# Editing a nanobody against limonene-1,2-epoxide hydrolase

Our target was limonene-1,2-epoxide hydrolase from an unclassified Arthrobacter: MSDSTPLECVLGLIRAVESGGGSESVRPYLADDFKLTEWPHVLSPTGAIRDFRETLSGAEQSRTVVRDQHFDIVRSTSEGGRVVLEMNWSATLLLDLPHWNAGETIRARSTAVFEVVDGKIRSQDSYDCYFTEPGQEAVPAGGSVQDGA

Our starting binder was this nanobody: QVQLQESGGGLVQAGGSLRLSCAASERLSLFGAVGWFRQGPGKEREFAAAILNPFGVTYYADSVKGRFTISRDNDKNTVYLQMNSLKPDDTAVYYCAAGGIGKSRDLSEAFKADYWGQGTQVTVSS

Folding the sequences together gives this model.
Amino acid sequence: MSDSTPLECVLGLIRAVESGGGSESVRPYLADDFKLTEWPHVLSPTGAIRDFRETLSGAEQSRTVVRDQHFDIVRSTSEGGRVVLEMNWSATLLLDLPHWNAGETIRARSTAVFEVVDGKIRSQDSYDCYFTEPGQEAVPAGGSVQDGA
Amino acid sequence: QVQLQESGGGLVQAGGSLRLSCAASERLSLFGAVGWFRQGPGKEREFAAAILNPFGVTYYADSVKGRFTISRDNDKNTVYLQMNSLKPDDTAVYYCAAGGIGKSRDLSEAFKADYWGQGTQVTVSS
């Protein structure tokens, strides 16, 4: 049925998240046994593991916490059903958080690893590095290794 | 149907500590927020503490900040409120609550509780 590549499926999810449409926008991309592993970061120091229902609920609830989510994809790598995205993420906060006030832009450098099976995302591992200091900049896209030998 | 059941209330002397528990009939991460409200004698119910999902960030009313700590155990579907350095003004019925987050920068107004426990009495004596 679907001719979508694993990369196209994952990019579809990314655009659905950016749309701000909540649970119904992301649902078509997720397998029923989907598992999200959120590795520890400043906003979730112990990390989290979420199943399909919890992920949909989180997508819905995010609509009252952030707006204008944007993913700037720096690199993508795809092999078989495995997809890796390296991204700069940003959003405008609707609620005060420990390092930011409502109305401010929250930013992170993110990497996510997906497994796609039968045209649906079965798992996602997320690694998020939030920028908490005023004026802190994301690492430039496509940064090169410098000759330091 | 979501059910919330509090426990751990009681009588304690000023300066003492209590730990409240709230057992939920559903996984806590299914809610936008889980937390605690309280209602003192002759007063309106007021926000005390919450955990905001999906981030897991904790929020406290100014009156309890630094003395109360909210936490959760997702495997047990349980929210805790550790209350230290208790004062007579902390005397109240404490309610566990779960629900979503509306649009407001003030969490006490943004937390739209859909489900409430029956409450547990905390009494702090002089």

Let's get our bearings at the site. The binder's CDR1 lay along a target helix bearing Arg53, Glu54 and Ser57. CDR2 reached the target's Leu43, Arg50, Asp96 and Pro98, while CDR3 met its Thr64 and Ala102. Numbering runs sequentially along each chain, without an antibody scheme.

However plausible they sound, these structures and binding effects were computed, never measured.

## G102P

G102P left predicted binding essentially unchanged. This CDR3 glycine had grazed the target's Thr64, and proline grazed its Leu95 instead. Proline stiffens a backbone, but with so little contact there was apparently little at stake. The starting design remained the current lead.

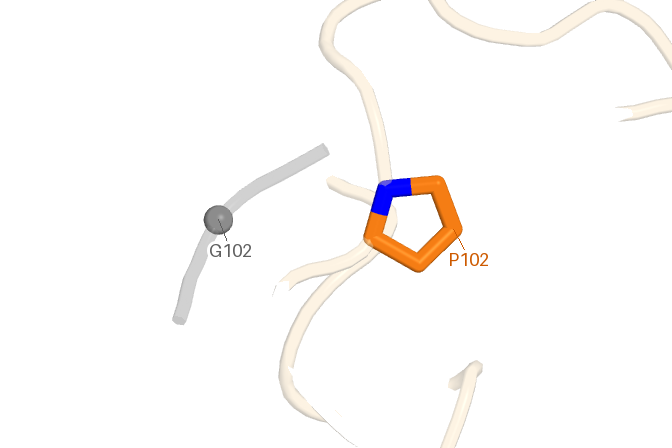
G102P, with the old binder laid onto the new pose, the old side chain gray and the new orange; target residues, blue in these close-ups, are too distant to appear here. Here and below, any dashes link polar atoms that lie close in one sampled model; some don't hold up in repeat predictions, and the text doesn't count them.

## F55L and V57S

With F55L and V57S together, predicted affinity was retained. In CDR2, Phe55 had rested against the target's Leu43, and leucine reached Val65 and Leu97 as well. Serine gave up Val57's nonpolar contacts with the target's Leu43 and Pro98 but made a backbone hydrogen bond to Leu43. Gains and losses may have cancelled, and neither edit was kept.

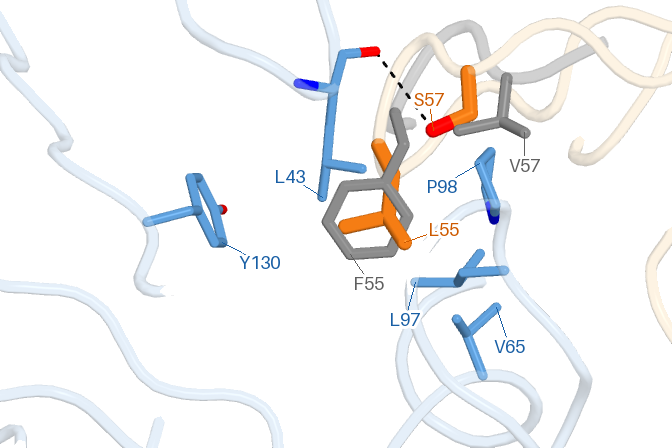
F55L and V57S beside target Leu43, Val65, Leu97, Pro98 and Tyr130.

## I101K and L107W

When I101K and L107W were modeled, the complex was about as stable as the current lead's. In CDR3, Ile101's backbone hydrogen bond to the target's Thr64 gave way to lysine lying against its Leu95. Leu107 had skimmed that same leucine, whereas tryptophan found no lasting partner. The extra bulk seemed to buy nothing, and both edits were dropped.

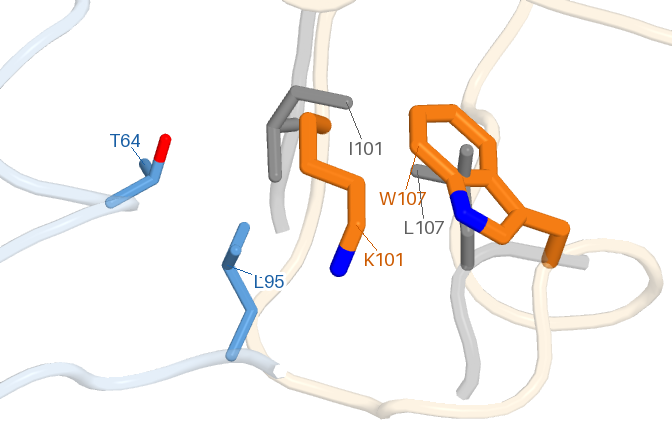
I101K and L107W with target Thr64 and Leu95.

## E26D

E26D made no real difference to predicted binding. Aspartate is a carbon shorter than glutamate, yet it preserved this CDR1 position's salt bridge with the target's Arg53. Either acid could evidently reach, and Glu26 stayed.

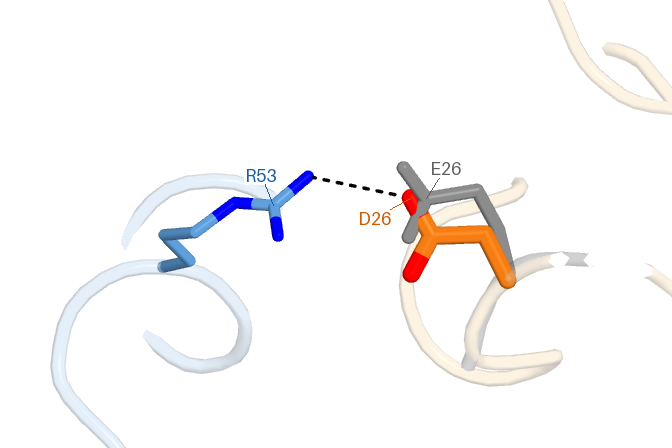
E26D beside target Arg53.

## L30V and I101P

For L30V with I101P, predicted affinity fell below the current lead's. The binder's Leu30 had leaned on the target's Arg53 and Glu54, its backbone bonding to Ser57, while Ile101's backbone bonded to Thr64. The new design could not be placed reliably. Valine has less reach and proline restricts the backbone, but we cannot assign the blame to either. Both were discarded.

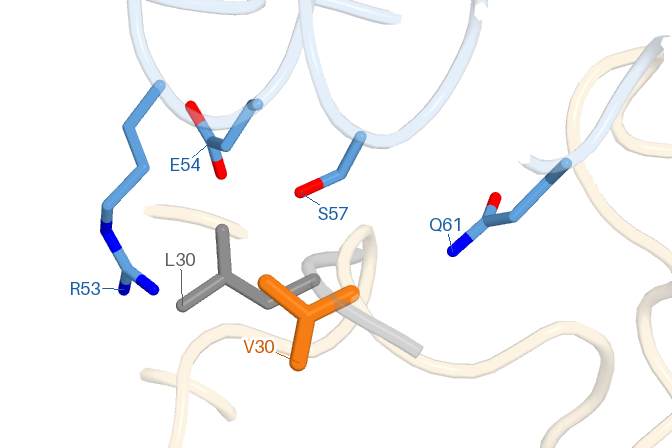
L30V near target Arg53, Glu54, Ser57 and Gln61.

## L52N

When L52N was modeled, the complex was destabilized. Leu52, in CDR2, had only brushed the target's Leu95 and Leu97, and the asparagine design yielded no trustworthy structure. Perhaps a polar amide suited those greasy neighbors poorly, or leucine helped shape its own loop. Leu52 stayed.

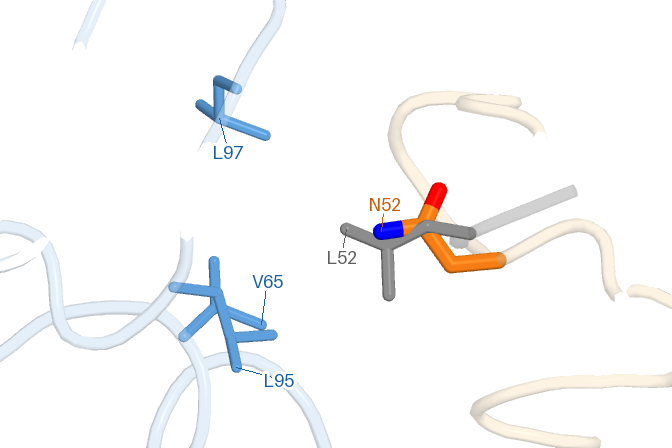
L52N near target Val65, Leu95 and Leu97.

## G32Y

G32Y was predicted to weaken binding. This CDR1 glycine had sat just within reach of the target's Gln61. With tyrosine, the binder's placement became uncertain, so we can only guess that the ring lacked room or disturbed the loop. The edit was dropped.

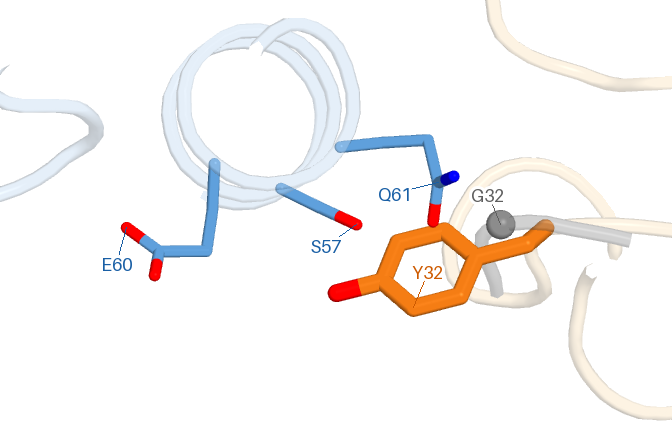
G32Y near target Ser57, Glu60 and Gln61.

## S29G

With S29G, predicted affinity improved greatly. Ser29, in CDR1, had touched and hydrogen-bonded to the target's Glu54, and glycine bonded to it through the backbone. Now look over at CDR2, where the binder's Leu52 gained contact with the target's Val65, and Phe55 with Val66.

Glycine's flexibility may have let the whole binder settle more snugly, even though its Arg72 came near the target's like-charged Arg50. This design became the current lead.

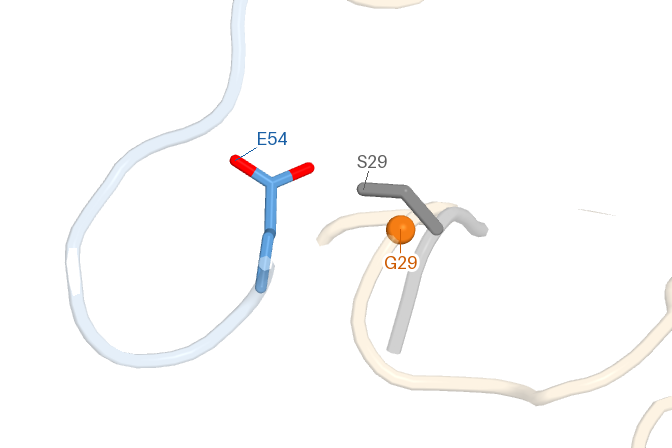
S29G beside target Glu54.

## L30R

Modeling L30R gave a less stable complex. Arginine kept Leu30's backbone bond to the target's Ser57 and still touched Arg53, but it no longer lay against Glu54, and it put a positive charge beside Arg53's. The binder's Leu52 also lost contact with the target's Val65 and Leu95, although Ile101 picked up Val65. Repulsion was a plausible culprit, and Leu30 stayed.

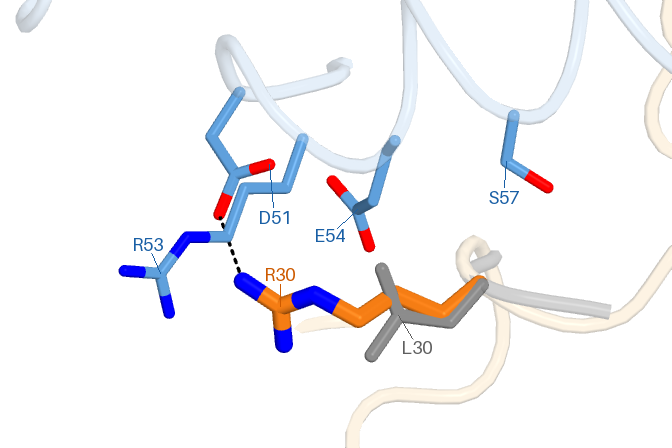
L30R among target Asp51, Arg53, Glu54 and Ser57.

## R105L and A110P

R105L and A110P together sharply weakened predicted binding. In the current lead, CDR3's Arg105 formed a salt bridge with the target's Asp96, whereas leucine merely grazed Thr64. Proline lost Ala110's faint touch on the target's Leu95.

The binder shifted, giving up Gly29's hydrogen bond and Leu52's nonpolar contacts. Losing the charge pair could explain this, but so might the proline. Neither edit was kept.

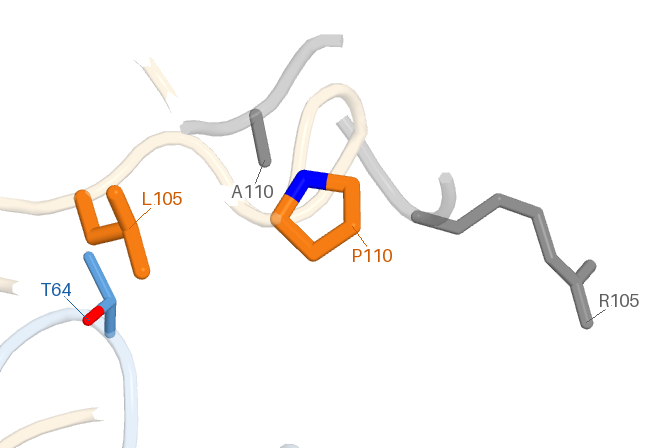
R105L and A110P near target Thr64, with the old binder laid onto the new pose.

## F55V and V57E

With F55V and V57E, predicted affinity dropped steeply. By now the binder's Phe55 nestled among the target's Leu43, Val65, Val66, Trp89, Leu97 and Tyr130, with Val57 against Leu43 and Pro98. No dependable structure emerged for the pair. Valine may have underfilled that hydrophobic pocket, or glutamate may have brought charge to a nonpolar surface. Both were discarded.

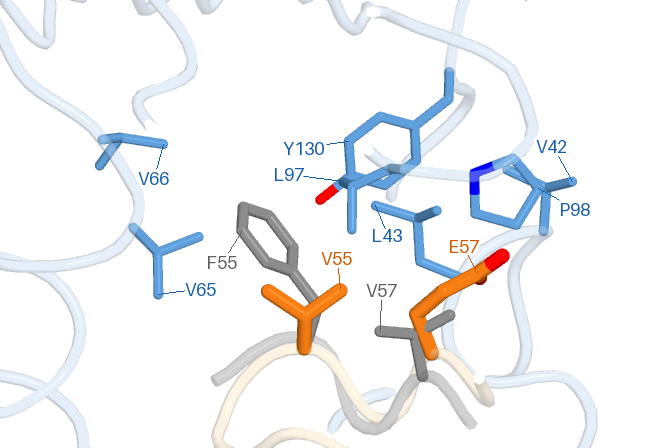
F55V and V57E near target Leu43, Val65, Val66, Leu97, Pro98 and Tyr130.

## P54R and S104H

When P54R and S104H were modeled, the complex was stabilized. CDR2's Pro54 had rested against the target's Gln61 and Val65. Arginine kept the Val65 contact and added hydrogen bonds to Ser62 and Gln69, which proline's side chain cannot make.

In CDR3, histidine only skimmed the target's Leu94 and Leu95, just as serine had. The contacts pointed to arginine, though this design alone could not separate the edits. Both entered the current lead.

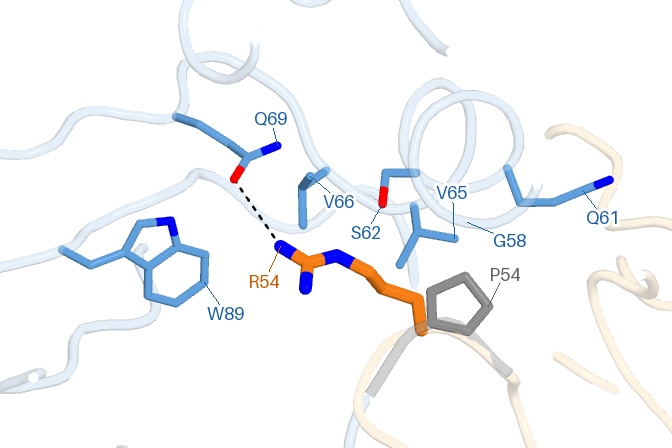
P54R among target Gln61, Ser62, Val65 and Gln69.

## F55S

F55S was predicted to weaken binding severely. The binder's Phe55 had filled a pocket lined by target residues including Leu43, Val65, Trp89, Ile106 and Tyr130, and the serine design could not be positioned with confidence.

Here we had position 55 on its own. Recall that leucine had been tolerated in an earlier pair, so the pocket seemed to need hydrophobic bulk, aromatic or not. Phe55 stayed.

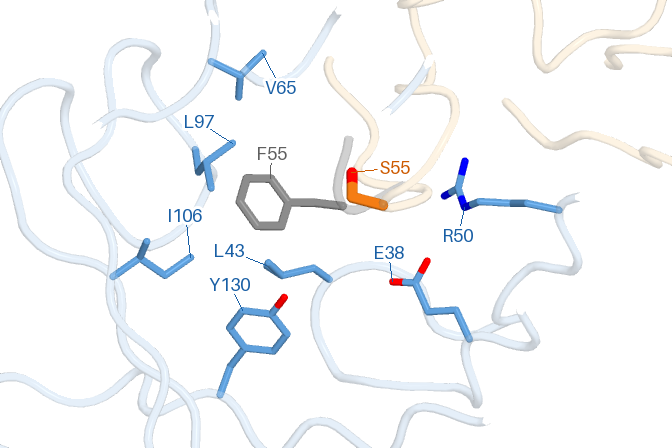
F55S laid onto the earlier design's pose, near target Leu43, Val65, Leu97, Ile106 and Tyr130.

## G56I

With G56I, predicted affinity rose above the current lead's. This CDR2 glycine had hardly met the target's Leu43 and Ser44. Isoleucine lay against Ser44 and made a backbone-to-backbone hydrogen bond with Leu43, perhaps by steadying the loop.

The binder's Arg72 also moved away from the target's Arg50. Together these gains apparently outweighed losses such as Arg54's bond to the target's Gln69, and this design became the current lead.

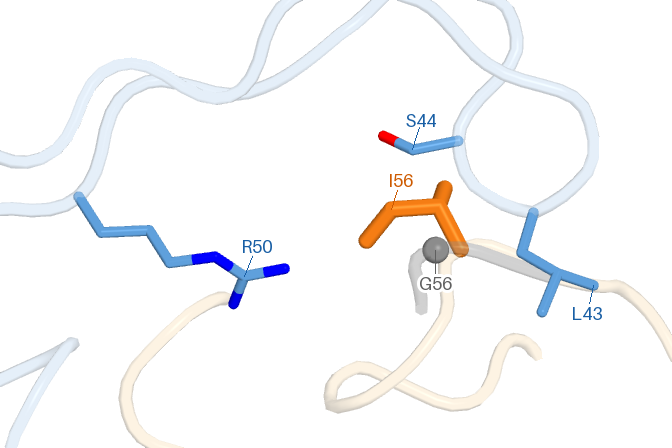
G56I beside target Leu43, Ser44 and Arg50.

## K103E and H104S

Modeling K103E with H104S left the complex's stability about the same. In CDR3, glutamate lost Lys103's slight contact with the target's Thr64 and Leu94, while serine brushed Leu94 and Leu95 as histidine had. Both positions looked peripheral, which supported crediting the earlier gain to the binder's Arg54. The current lead stood.

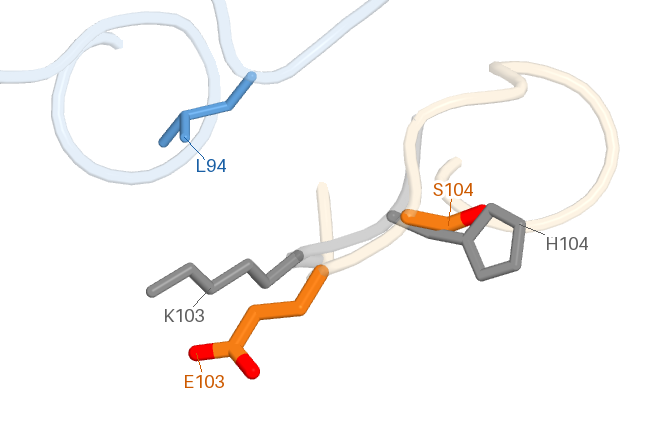
K103E and H104S near target Leu94.

## Y59F

Y59F left predicted binding much as it was. CDR2's Tyr59 had lain against the target's Asp96 and hydrogen-bonded to its backbone. Phenylalanine, lacking the hydroxyl, only grazed that loop. The bond may have been worth little, since water can satisfy exposed polar groups. Tyr59 stayed.

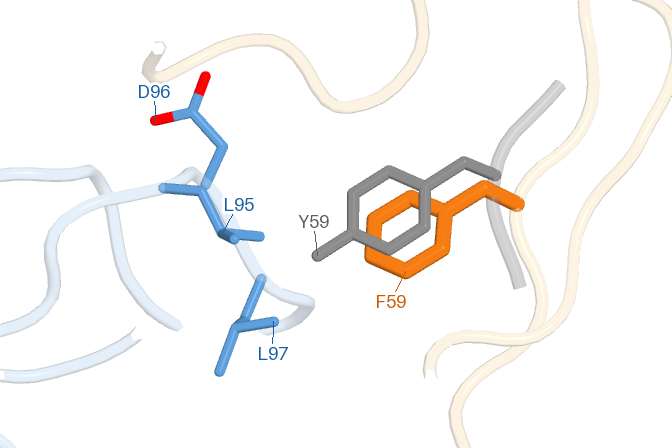
Y59F beside target Leu95, Asp96 and Leu97.

## S29G, P54R, G56I and S104H together

The best design overall carried these four edits. Its interface was modeled with confidence, and it was predicted to bind far better than the starting nanobody.

Here is its sequence: QVQLQESGGGLVQAGGSLRLSCAASERLGLFGAVGWFRQGPGKEREFAAAILNRFIVTYYADSVKGRFTISRDNDKNTVYLQMNSLKPDDTAVYYCAAGGIGKHRDLSEAFKADYWGQGTQVTVSS

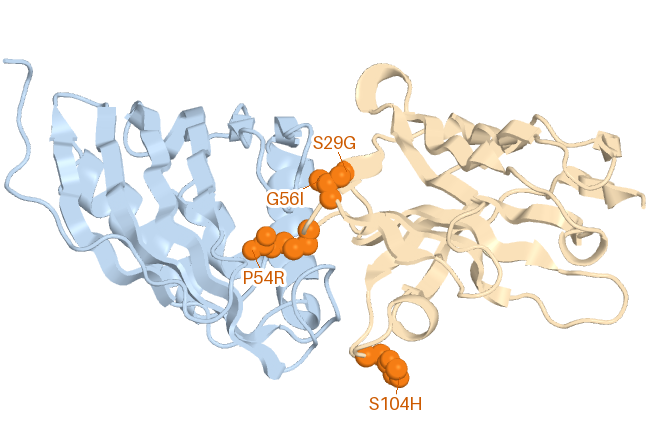
The whole final complex, with the target pale blue, the binder pale orange and side chains differing from the start as orange spheres.

So what did this target want? The predictions favored a hydrophobic core in the binder's CDR2: a large nonpolar residue at 55 facing the target's Leu43, Val65, Val66 and Leu97, flanked by leucine at 52 and isoleucine at 56. Arginine at 54 appeared useful for reaching the target's Ser62.

In CDR1, they favored glycine at 29 and 32 and leucine at 30, with either acid at 26 pairing with the target's Arg53. In CDR3, they suggested keeping Arg105 opposite the target's Asp96, though it was never changed alone, while positions 102 to 104 seemed forgiving.

They argued against a small residue at the binder's position 55, a polar one at 52, a bulky ring at 32 and a positive charge at 30. Prolines at 101 and 110 and glutamate at 57 remained suspect, having appeared only in pairs predicted to bind less well.